How can a small helical protein cover a surface that mixes aromatic and aliphatic side chains with charged ones? Burying nonpolar groups is generally favorable, but any polar group buried with them needs a partner to replace its water. Here a 90-residue minibinder faces such a site on a MalT-like TPR region domain-containing protein from Paraglaciecola. All structures and effects on binding below are computed, not measured.

Target sequence: MALNFLCPVHRDWVYFHPQEALSYLENSQQQGETLLQQQNWHEAIAHLGCAFEATEILMELQGAGESFLLFRLTSLAVLLASSFKHLNEHDCAQLILKQAQQKLQLAADTSFGNKPRLAYIQECLFSIRTNQEQFKVKHMFEQPIFTSQVH

Starting binder: KISKKDKIKLKLKILRLMEKVEEKFEAAEFPPKSNSSSSVSEADYIYYELGLYILKEFNKMLDNFDDEEDMEEVMPFVEEFLEPFFNRLR

A model of the two together, with the target as the first chain:
Amino acid sequence: MALNFLCPVHRDWVYFHPQEALSYLENSQQQGETLLQQQNWHEAIAHLGCAFEATEILMELQGAGESFLLFRLTSLAVLLASSFKHLNEHDCAQLILKQAQQKLQLAADTSFGNKPRLAYIQECLFSIRTNQEQFKVKHMFEQPIFTSQVH
Amino acid sequence: KISKKDKIKLKLKILRLMEKVEEKFEAAEFPPKSNSSSSVSEADYIYYELGLYILKEFNKMLDNFDDEEDMEEVMPFVEEFLEPFFNRLR
Repeated sequence: MALNFLCPVHRDWVYFHPQEALSYLENSQQQGETLLQQQNWHEAIAHLGCAFEATEILMELQGAGESFLLFRLTSLAVLLASSFKHLNEHDCAQLILKQAQQKLQLAADTSFGNKPRLAYIQECLFSIRTNQEQFKVKHMFEQPIFTSQVH
Repeated sequence: KISKKDKIKLKLKILRLMEKVEEKFEAAEFPPKSNSSSSVSEADYIYYELGLYILKEFNKMLDNFDDEEDMEEVMPFVEEFLEPFFNRLR
């Protein structure tokens, strides 16, 4: 299952206007980060999510994307995961990290013969995995496991 | 076409950016307090921490991929990252 933030019309627009979409995602990310600083988690996630999904689409269009686009996907995923954690939406935090991981793995799969790009993507994947493990350990210790009912 | 001098210049640029990131961390109170006057937000902290990690890996990459053919792929890839990262750092 994947999280979706863009409506279908806006999603199509990103596919057909990638140069303008870069400015859109940068503005959306900046707005989301401002909202995070105001502790407005719900609205921040909406804007950061739109930036994340636009980044996914641009990566698809650019054949794994540029080095900063790959970094942007990674950093937005971590930021979204942190934002979901603020709302106690731990499943969504794990889902967005997994979604970024799957997109990065696809980019790695299409980078045969480009050793530096592949090495870089592996480092982005390591960053995602590190954040997944940090979240799992913290979540496990903070949530007691109750087996009060078998049915 | 890509010289050892070009590689050294790029590594120095990376080191200078790493120093700037570390200055941001030293000047900031992190984690921020609820009424903190810190200049580094949670978003900035995440961005800079990940960016610092990537900058360190770029230095290793420049050392590990030093033949001319690999460097023609590595150098533009690294340079493409540095400009937007530096712009955010300002």

Each step makes substitutions in the binder and is compared with the running best, initially the starting design.

## Step 1: E42W+L50H

Binder E42 hydrogen-bonds to target S82 and H86, while L50 lies against target F71 and S75. What does E42W+L50H do?

Predicted affinity decreases sharply. W42 meets target F141, and H50 meets F71, T74 and F146. A polar histidine may suit this largely nonpolar spot poorly, though either substitution could be responsible.

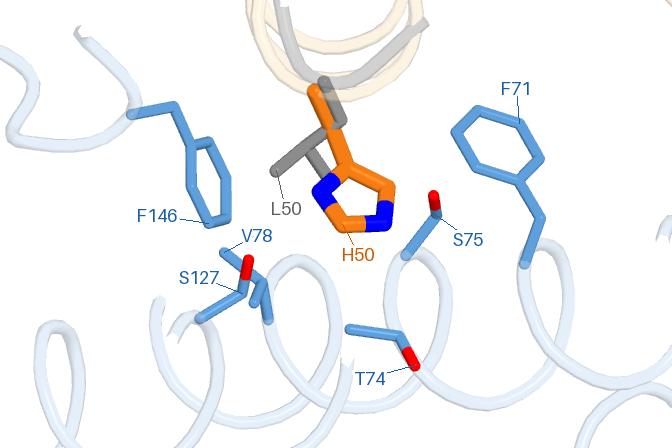
L50H near target F71, T74 and F146, with the old side chain gray, the new one orange and target residues blue. Here and below, any dashes link polar atoms that lie close in one sampled model; the discussion ignores those that don't recur across predictions.

## Step 2: Y47W+M61Y

Binder Y47 touches target F68 and F71, and M61 touches P116, A119 and Y120. How does Y47W+M61Y fare?

There is a large decrease in predicted affinity. W47 hydrogen-bonds to target E33 and Y61 to the K115 backbone, but the binder shifts and its F65 leaves target K115 and P116. The added bulk may disrupt the fit.

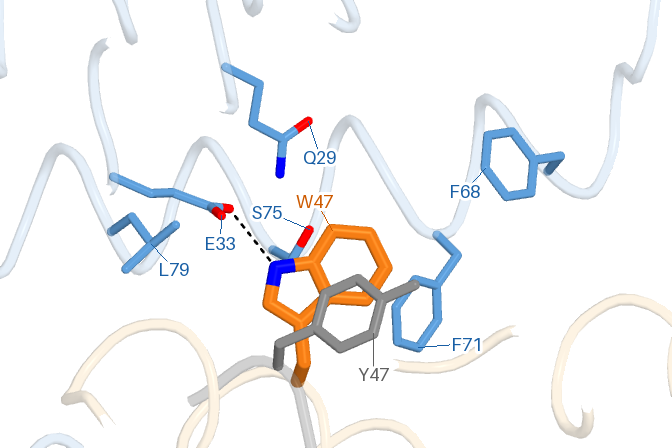
Y47W among target E33, F68, F71 and S75.

## Step 3: V74K

Binder V74 rests on target P116. What follows from V74K?

Predicted affinity decreases steeply. K74 touches target N114 and P116 in a shifted pose. A positive charge is probably unwelcome beside the proline ring and target K115 and R117.

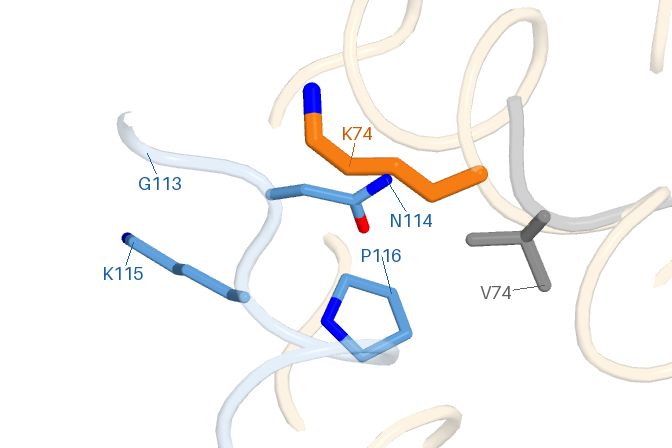
V74K beside target N114, K115 and P116.

## Step 4: F58M+R88P

Binder F58 contacts target Y120, and R88 forms a salt bridge with target E33. What happens with F58M+R88P?

The pair greatly decreases predicted affinity. M58 still reaches Y120, but P88 has no lasting partner, and binder F77 and F81 lose their backbone hydrogen bonds to target S67. Proline may distort the third helix as well as removing the salt bridge.

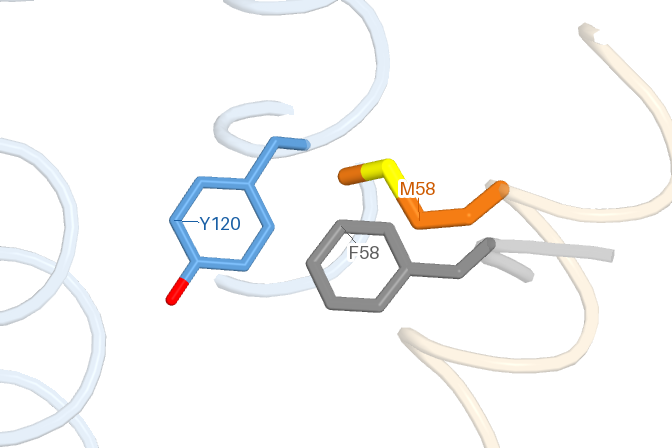
F58M next to target Y120.

## Step 5: I46T+E80K

Binder I46 sits against target V78 and L79, while E80 only grazes E66, S67 and F68. What is the effect of I46T+E80K?

Predicted affinity decreases. K80 gains a salt bridge to target E66, and T46 keeps both neighbors. A hydroxyl on that nonpolar patch may cost more than the bridge returns.

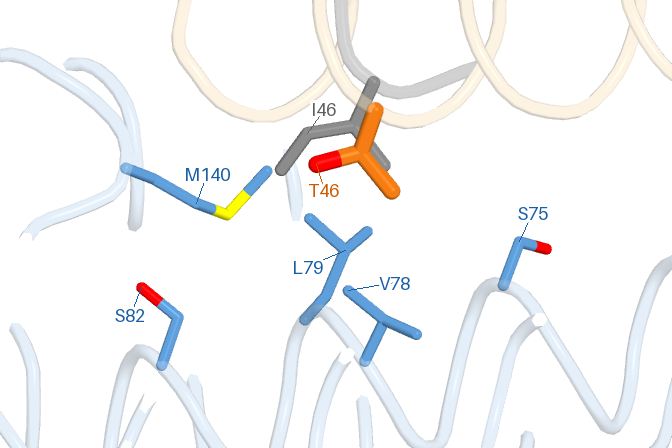
I46T facing target V78 and L79.

## Step 6: I46V+P84E

Binder I46 covers target V78 and L79, and P84 touches target F68. How does I46V+P84E compare?

Here predicted affinity decreases. V46 retains its partners and adds target S75, while E84 stays on F68 but approaches target E26. Charge repulsion or the smaller valine could be responsible.

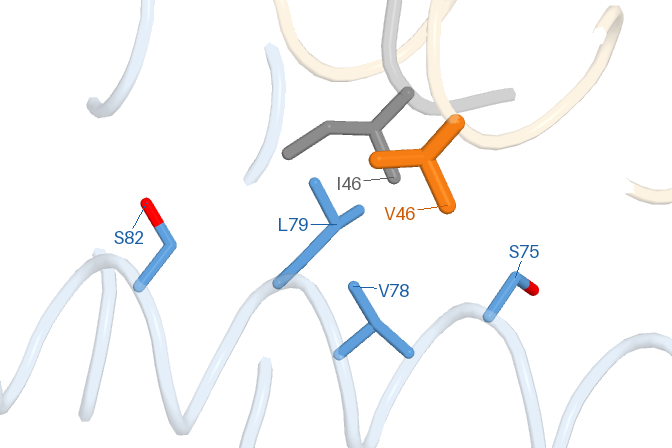
I46V with target S75, V78 and L79.

## Step 7: L50F+F81L

Binder L50 meets target F71 and S75. Binder F81 touches S67, F68 and F71, with a backbone hydrogen bond to S67. What does L50F+F81L bring?

Predicted affinity decreases heavily, and the binder cannot be placed reliably. Swapping large and small side chains may spoil the fit around F71, but there are no trustworthy contacts to check.

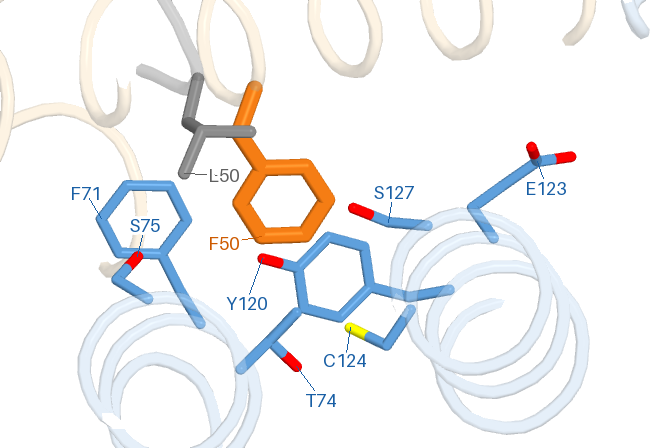
L50F near target F71, T74 and S75.

## Step 8: Y53Q

Binder Y53 leans on target E123 and hydrogen-bonds to it. What changes with Y53Q?

Predicted affinity is essentially unchanged, and the starting design remains the running best. Q53 hydrogen-bonds to both the side chain and backbone of E123, apparently compensating for the lost ring.

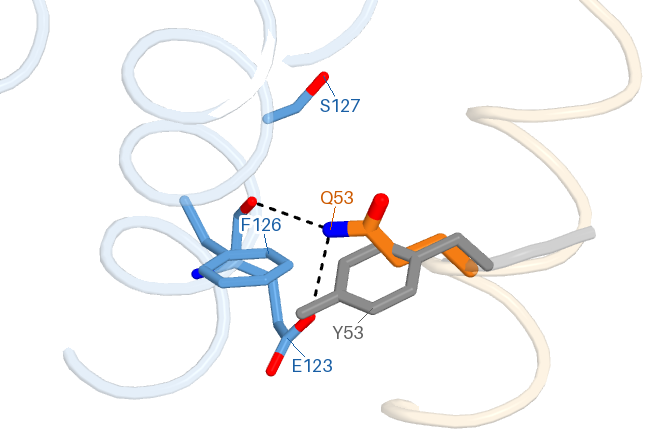
Y53Q beside target E123, F126 and S127.

## Step 9: E42Q+F77Y

Binder E42 hydrogen-bonds to target S82 and H86, and F77 nestles among target S67, R117 and Y120. Where does E42Q+F77Y lead?

It leads to a large decrease in predicted affinity. Q42 bonds only to S82, while Y77 preserves the phenylalanine's contacts. The extra hydroxyl may be awkward to bury, but the contacts do little to explain so large a loss.

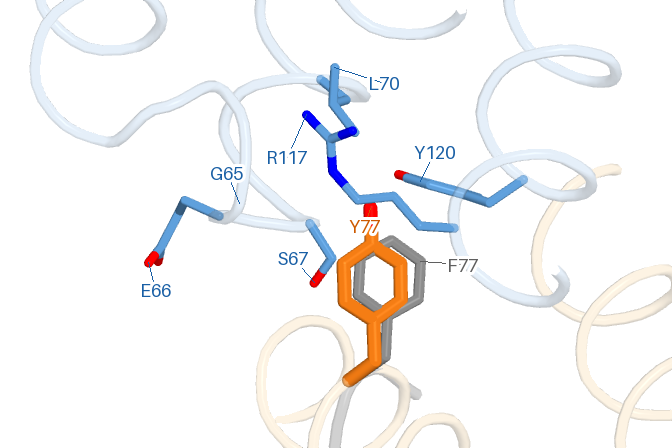
F77Y among target S67, R117 and Y120.

## Step 10: E73V

Binder E73 only brushes the target stretch from G113 to P116. What comes of E73V?

Predicted affinity increases, making this the running best. V73 touches target R117, and the binder shifts, bringing its Y47 against target E33 and its D44 away from that like charge. Valine probably suits the nonpolar parts of P116 and R117 better than a carboxylate, though the repositioning may also contribute.

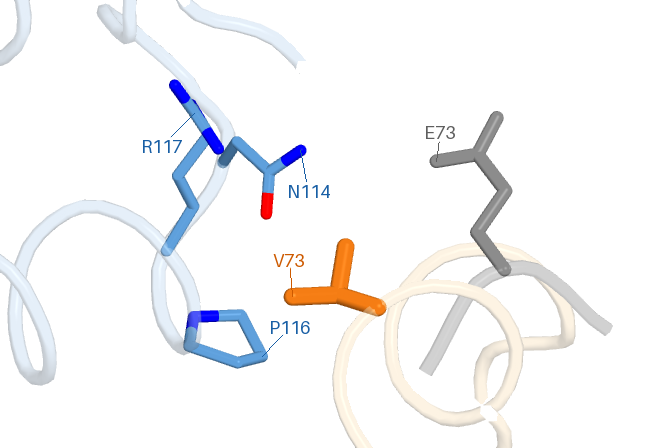
E73V near target N114, P116 and R117, with the old binder laid onto the variant's pose.

## Step 11: Y53R

In the running best, binder Y53 makes only glancing contact with target E123 and F126. How does Y53R perform?

Predicted affinity decreases. R53 forms a salt bridge with E123 and touches F126, but the pose moves and binder Y47 loses hydrogen bonds to target Q29 and E33. The local gain may not cover losses elsewhere.

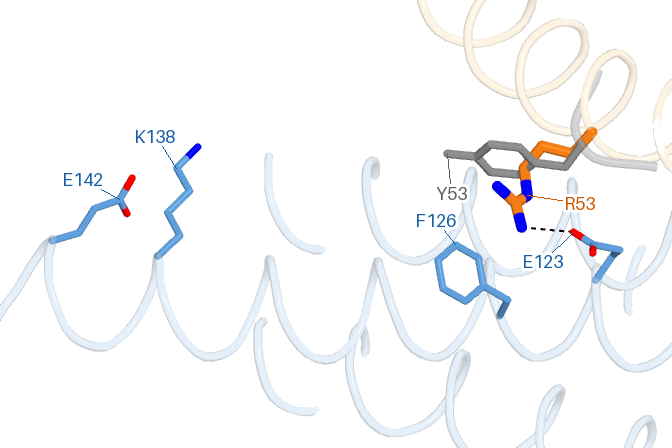
Y53R with target E123 and F126.

## Step 12: E42L

Binder E42 now hydrogen-bonds only to target S82. What does E42L do?

Predicted affinity holds roughly steady, so E42 is kept. L42 reaches target L79 and F141 as the binder shifts. Nonpolar contact seems able to stand in for the hydrogen bond.

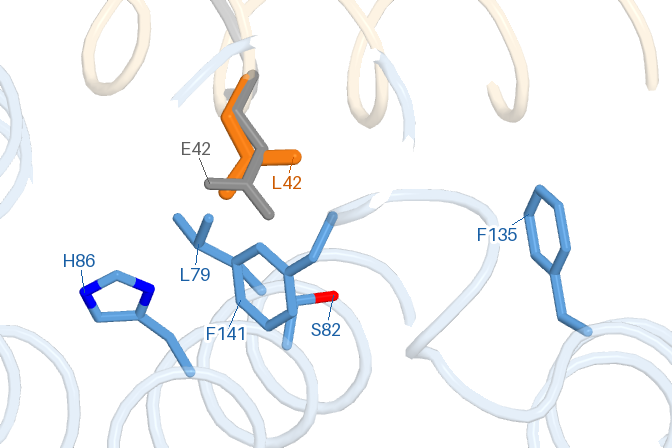
E42L near target L79, S82, H86 and F141.

## Step 13: E42G+F65M

Binder E42 bonds to target S82, and the loop residue F65 touches target P116. What results from E42G+F65M?

Predicted affinity decreases sharply, with no dependable model of the complex. Glycine could loosen the second helix, and methionine could cover P116 less well, but both ideas are speculative.

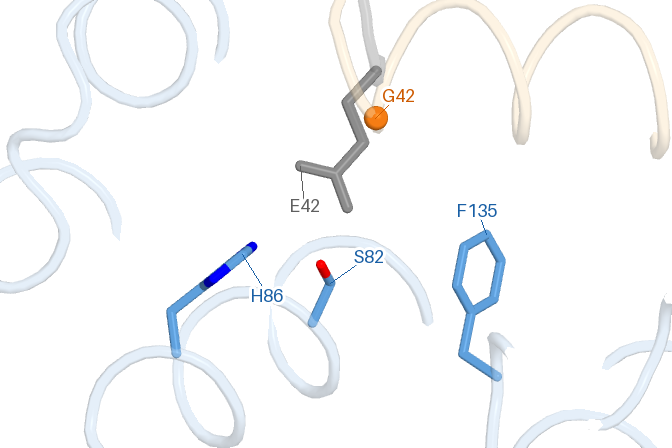
E42G near target S82, H86 and F135, with the variant laid onto the earlier design's pose.

## Step 14: I54K+M61W

Binder I54 contacts target F71 and Y120, while M61 contacts K115, P116 and A119. How does I54K+M61W turn out?

The decrease in predicted affinity is large, and the binder's position is uncertain. A charge between aromatic rings and extra bulk near P116 are both plausible causes.

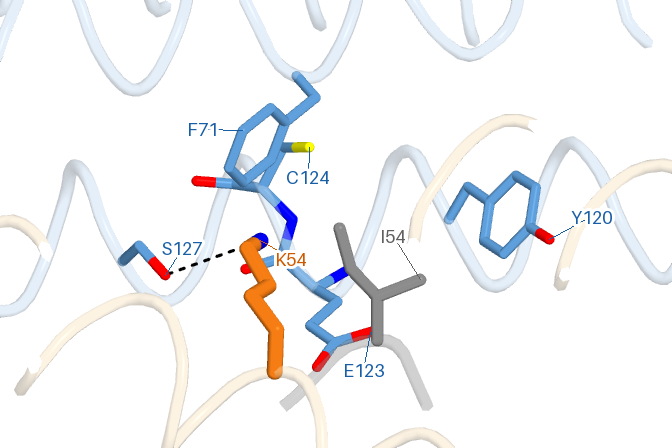
I54K near target F71, Y120 and E123.

## Step 15: E57F

Binder E57 touches target A119 and the similarly charged E123. What happens with E57F?

Predicted affinity decreases substantially. F57 keeps both neighbors, but binder M61 loses target K115 and A119, and binder F65 loses P116. The ring may pry this end of the helix away, outweighing any relief from repulsion.

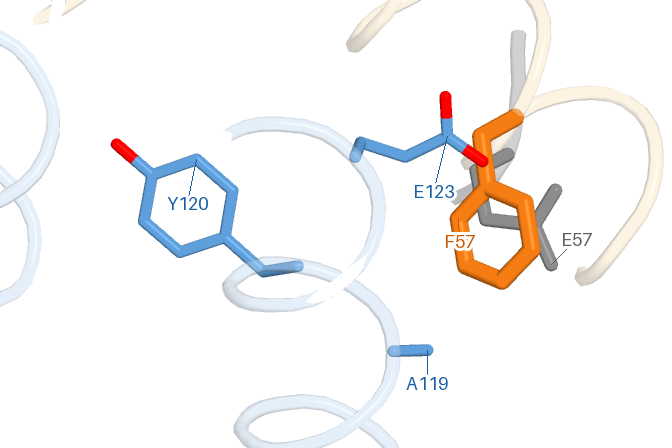
E57F beside target A119, Y120 and E123.

## Step 16: L50V+I54L

Binder L50 now touches target F71, T74 and C124, and I54 touches F71 and Y120. What is the effect of L50V+I54L?

These conservative substitutions greatly decrease predicted affinity. V50 no longer reaches C124, L54 keeps its partners, and binder M61 and F65 lose contacts around target P116. Shape seems to matter here as well as hydrophobicity.

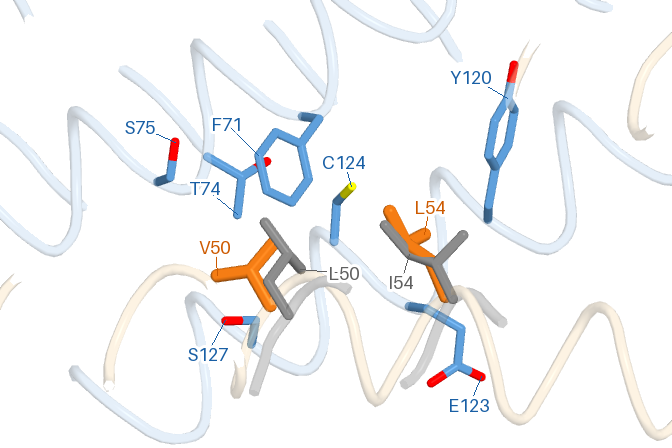
L50V+I54L with target F71, T74, Y120 and C124.

## Step 17: Y47I+N59L

Binder Y47 hydrogen-bonds to target Q29 and E33 and touches F71, S75 and L79, while N59 has no persistent target partner. How does Y47I+N59L fare?

Predicted affinity increases, and both substitutions join E73V in the running best. I47 contacts target F71 and L79, and in the shifted pose binder Y53 hydrogen-bonds to target E123. Isoleucine may fit the nonpolar patch more snugly. L59 stays off the target but could stabilize its helix, so the credit cannot be assigned.

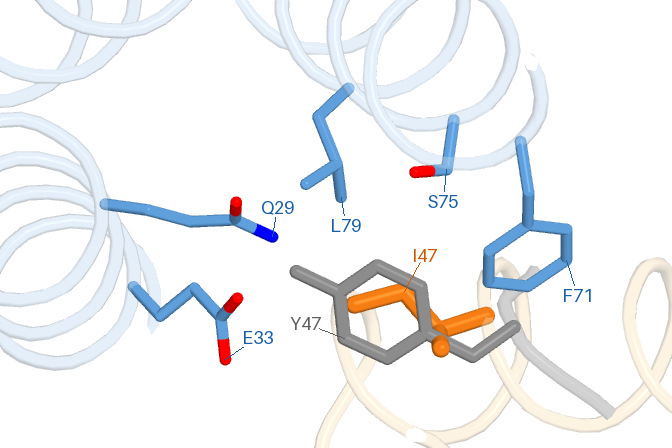
Y47I among target Q29, E33, F71 and L79.

## Step 18: I46V+Y53R

Binder I46 lies on target V78 and L79, while Y53 hydrogen-bonds to E123 and touches F126. What does I46V+Y53R give?

Predicted affinity decreases. V46 retains its neighbors, and R53 forms a salt bridge with E123 while touching F126. As in step 11, the bridge brings no net gain, perhaps because charged groups are costly to strip of water. The smaller valine may contribute too.

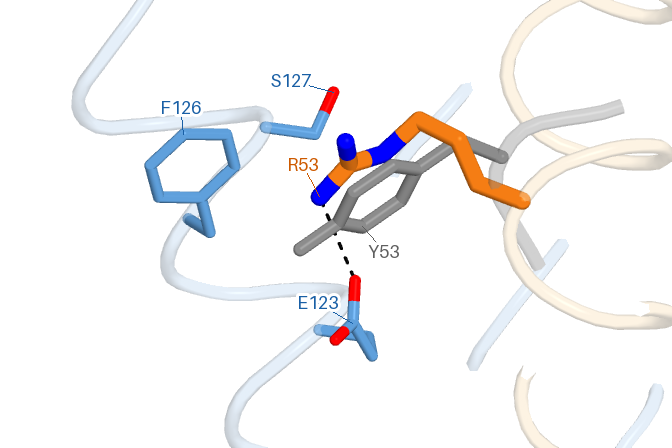
Y53R beside target E123, F126 and S127.

## What this target wants

The overall best design carries Y47I+N59L+E73V. Its predicted affinity is far higher than the starting design's, and its interface is modelled with confidence.

Final binder: KISKKDKIKLKLKILRLMEKVEEKFEAAEFPPKSNSSSSVSEADYIIYELGLYILKEFLKMLDNFDDEEDMEVVMPFVEEFLEPFFNRLR

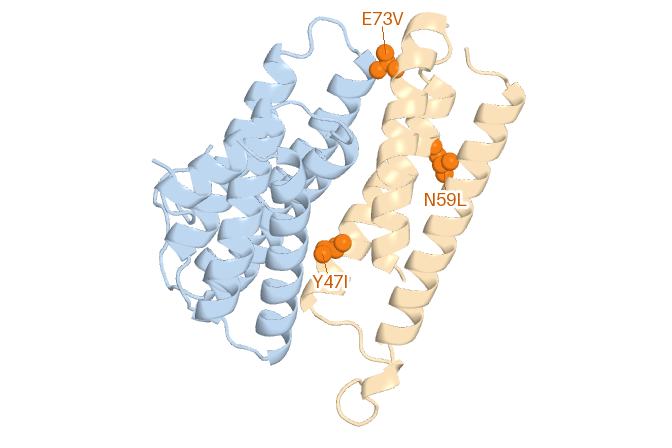
The final complex, with the target pale blue, the binder pale orange and side chains that differ from the start as orange spheres.

The predictions favor a closely fitted nonpolar face on the binder's second and third helices. Aliphatic I46, I47, L50 and I54 cover target V78, L79, F71 and Y120. Aromatic F58, F77, F81 and F85 meet target Y120, F68 and F71. Around target P116, the favored set is binder M61, F65, V73 and V74, with valine preferred to the original charges tested at 73 and 74, glutamate and lysine respectively. Many of these positions changed only in pairs, and F85 never changed, so individual requirements remain tentative.

Polar contacts complete the modelled interface: binder R88 pairs with target E33, and F77 and F81 make backbone hydrogen bonds to target S67. Binder position 53 accepts tyrosine or glutamine opposite target E123, and position 42 accepts glutamate or leucine.

The predictions argue against charges within the nonpolar face, bulky rings at binder positions 57 and 61, and reshaping positions 46, 50 and 54. They also caution against trusting a new salt bridge on its own, as arginine at position 53 illustrates.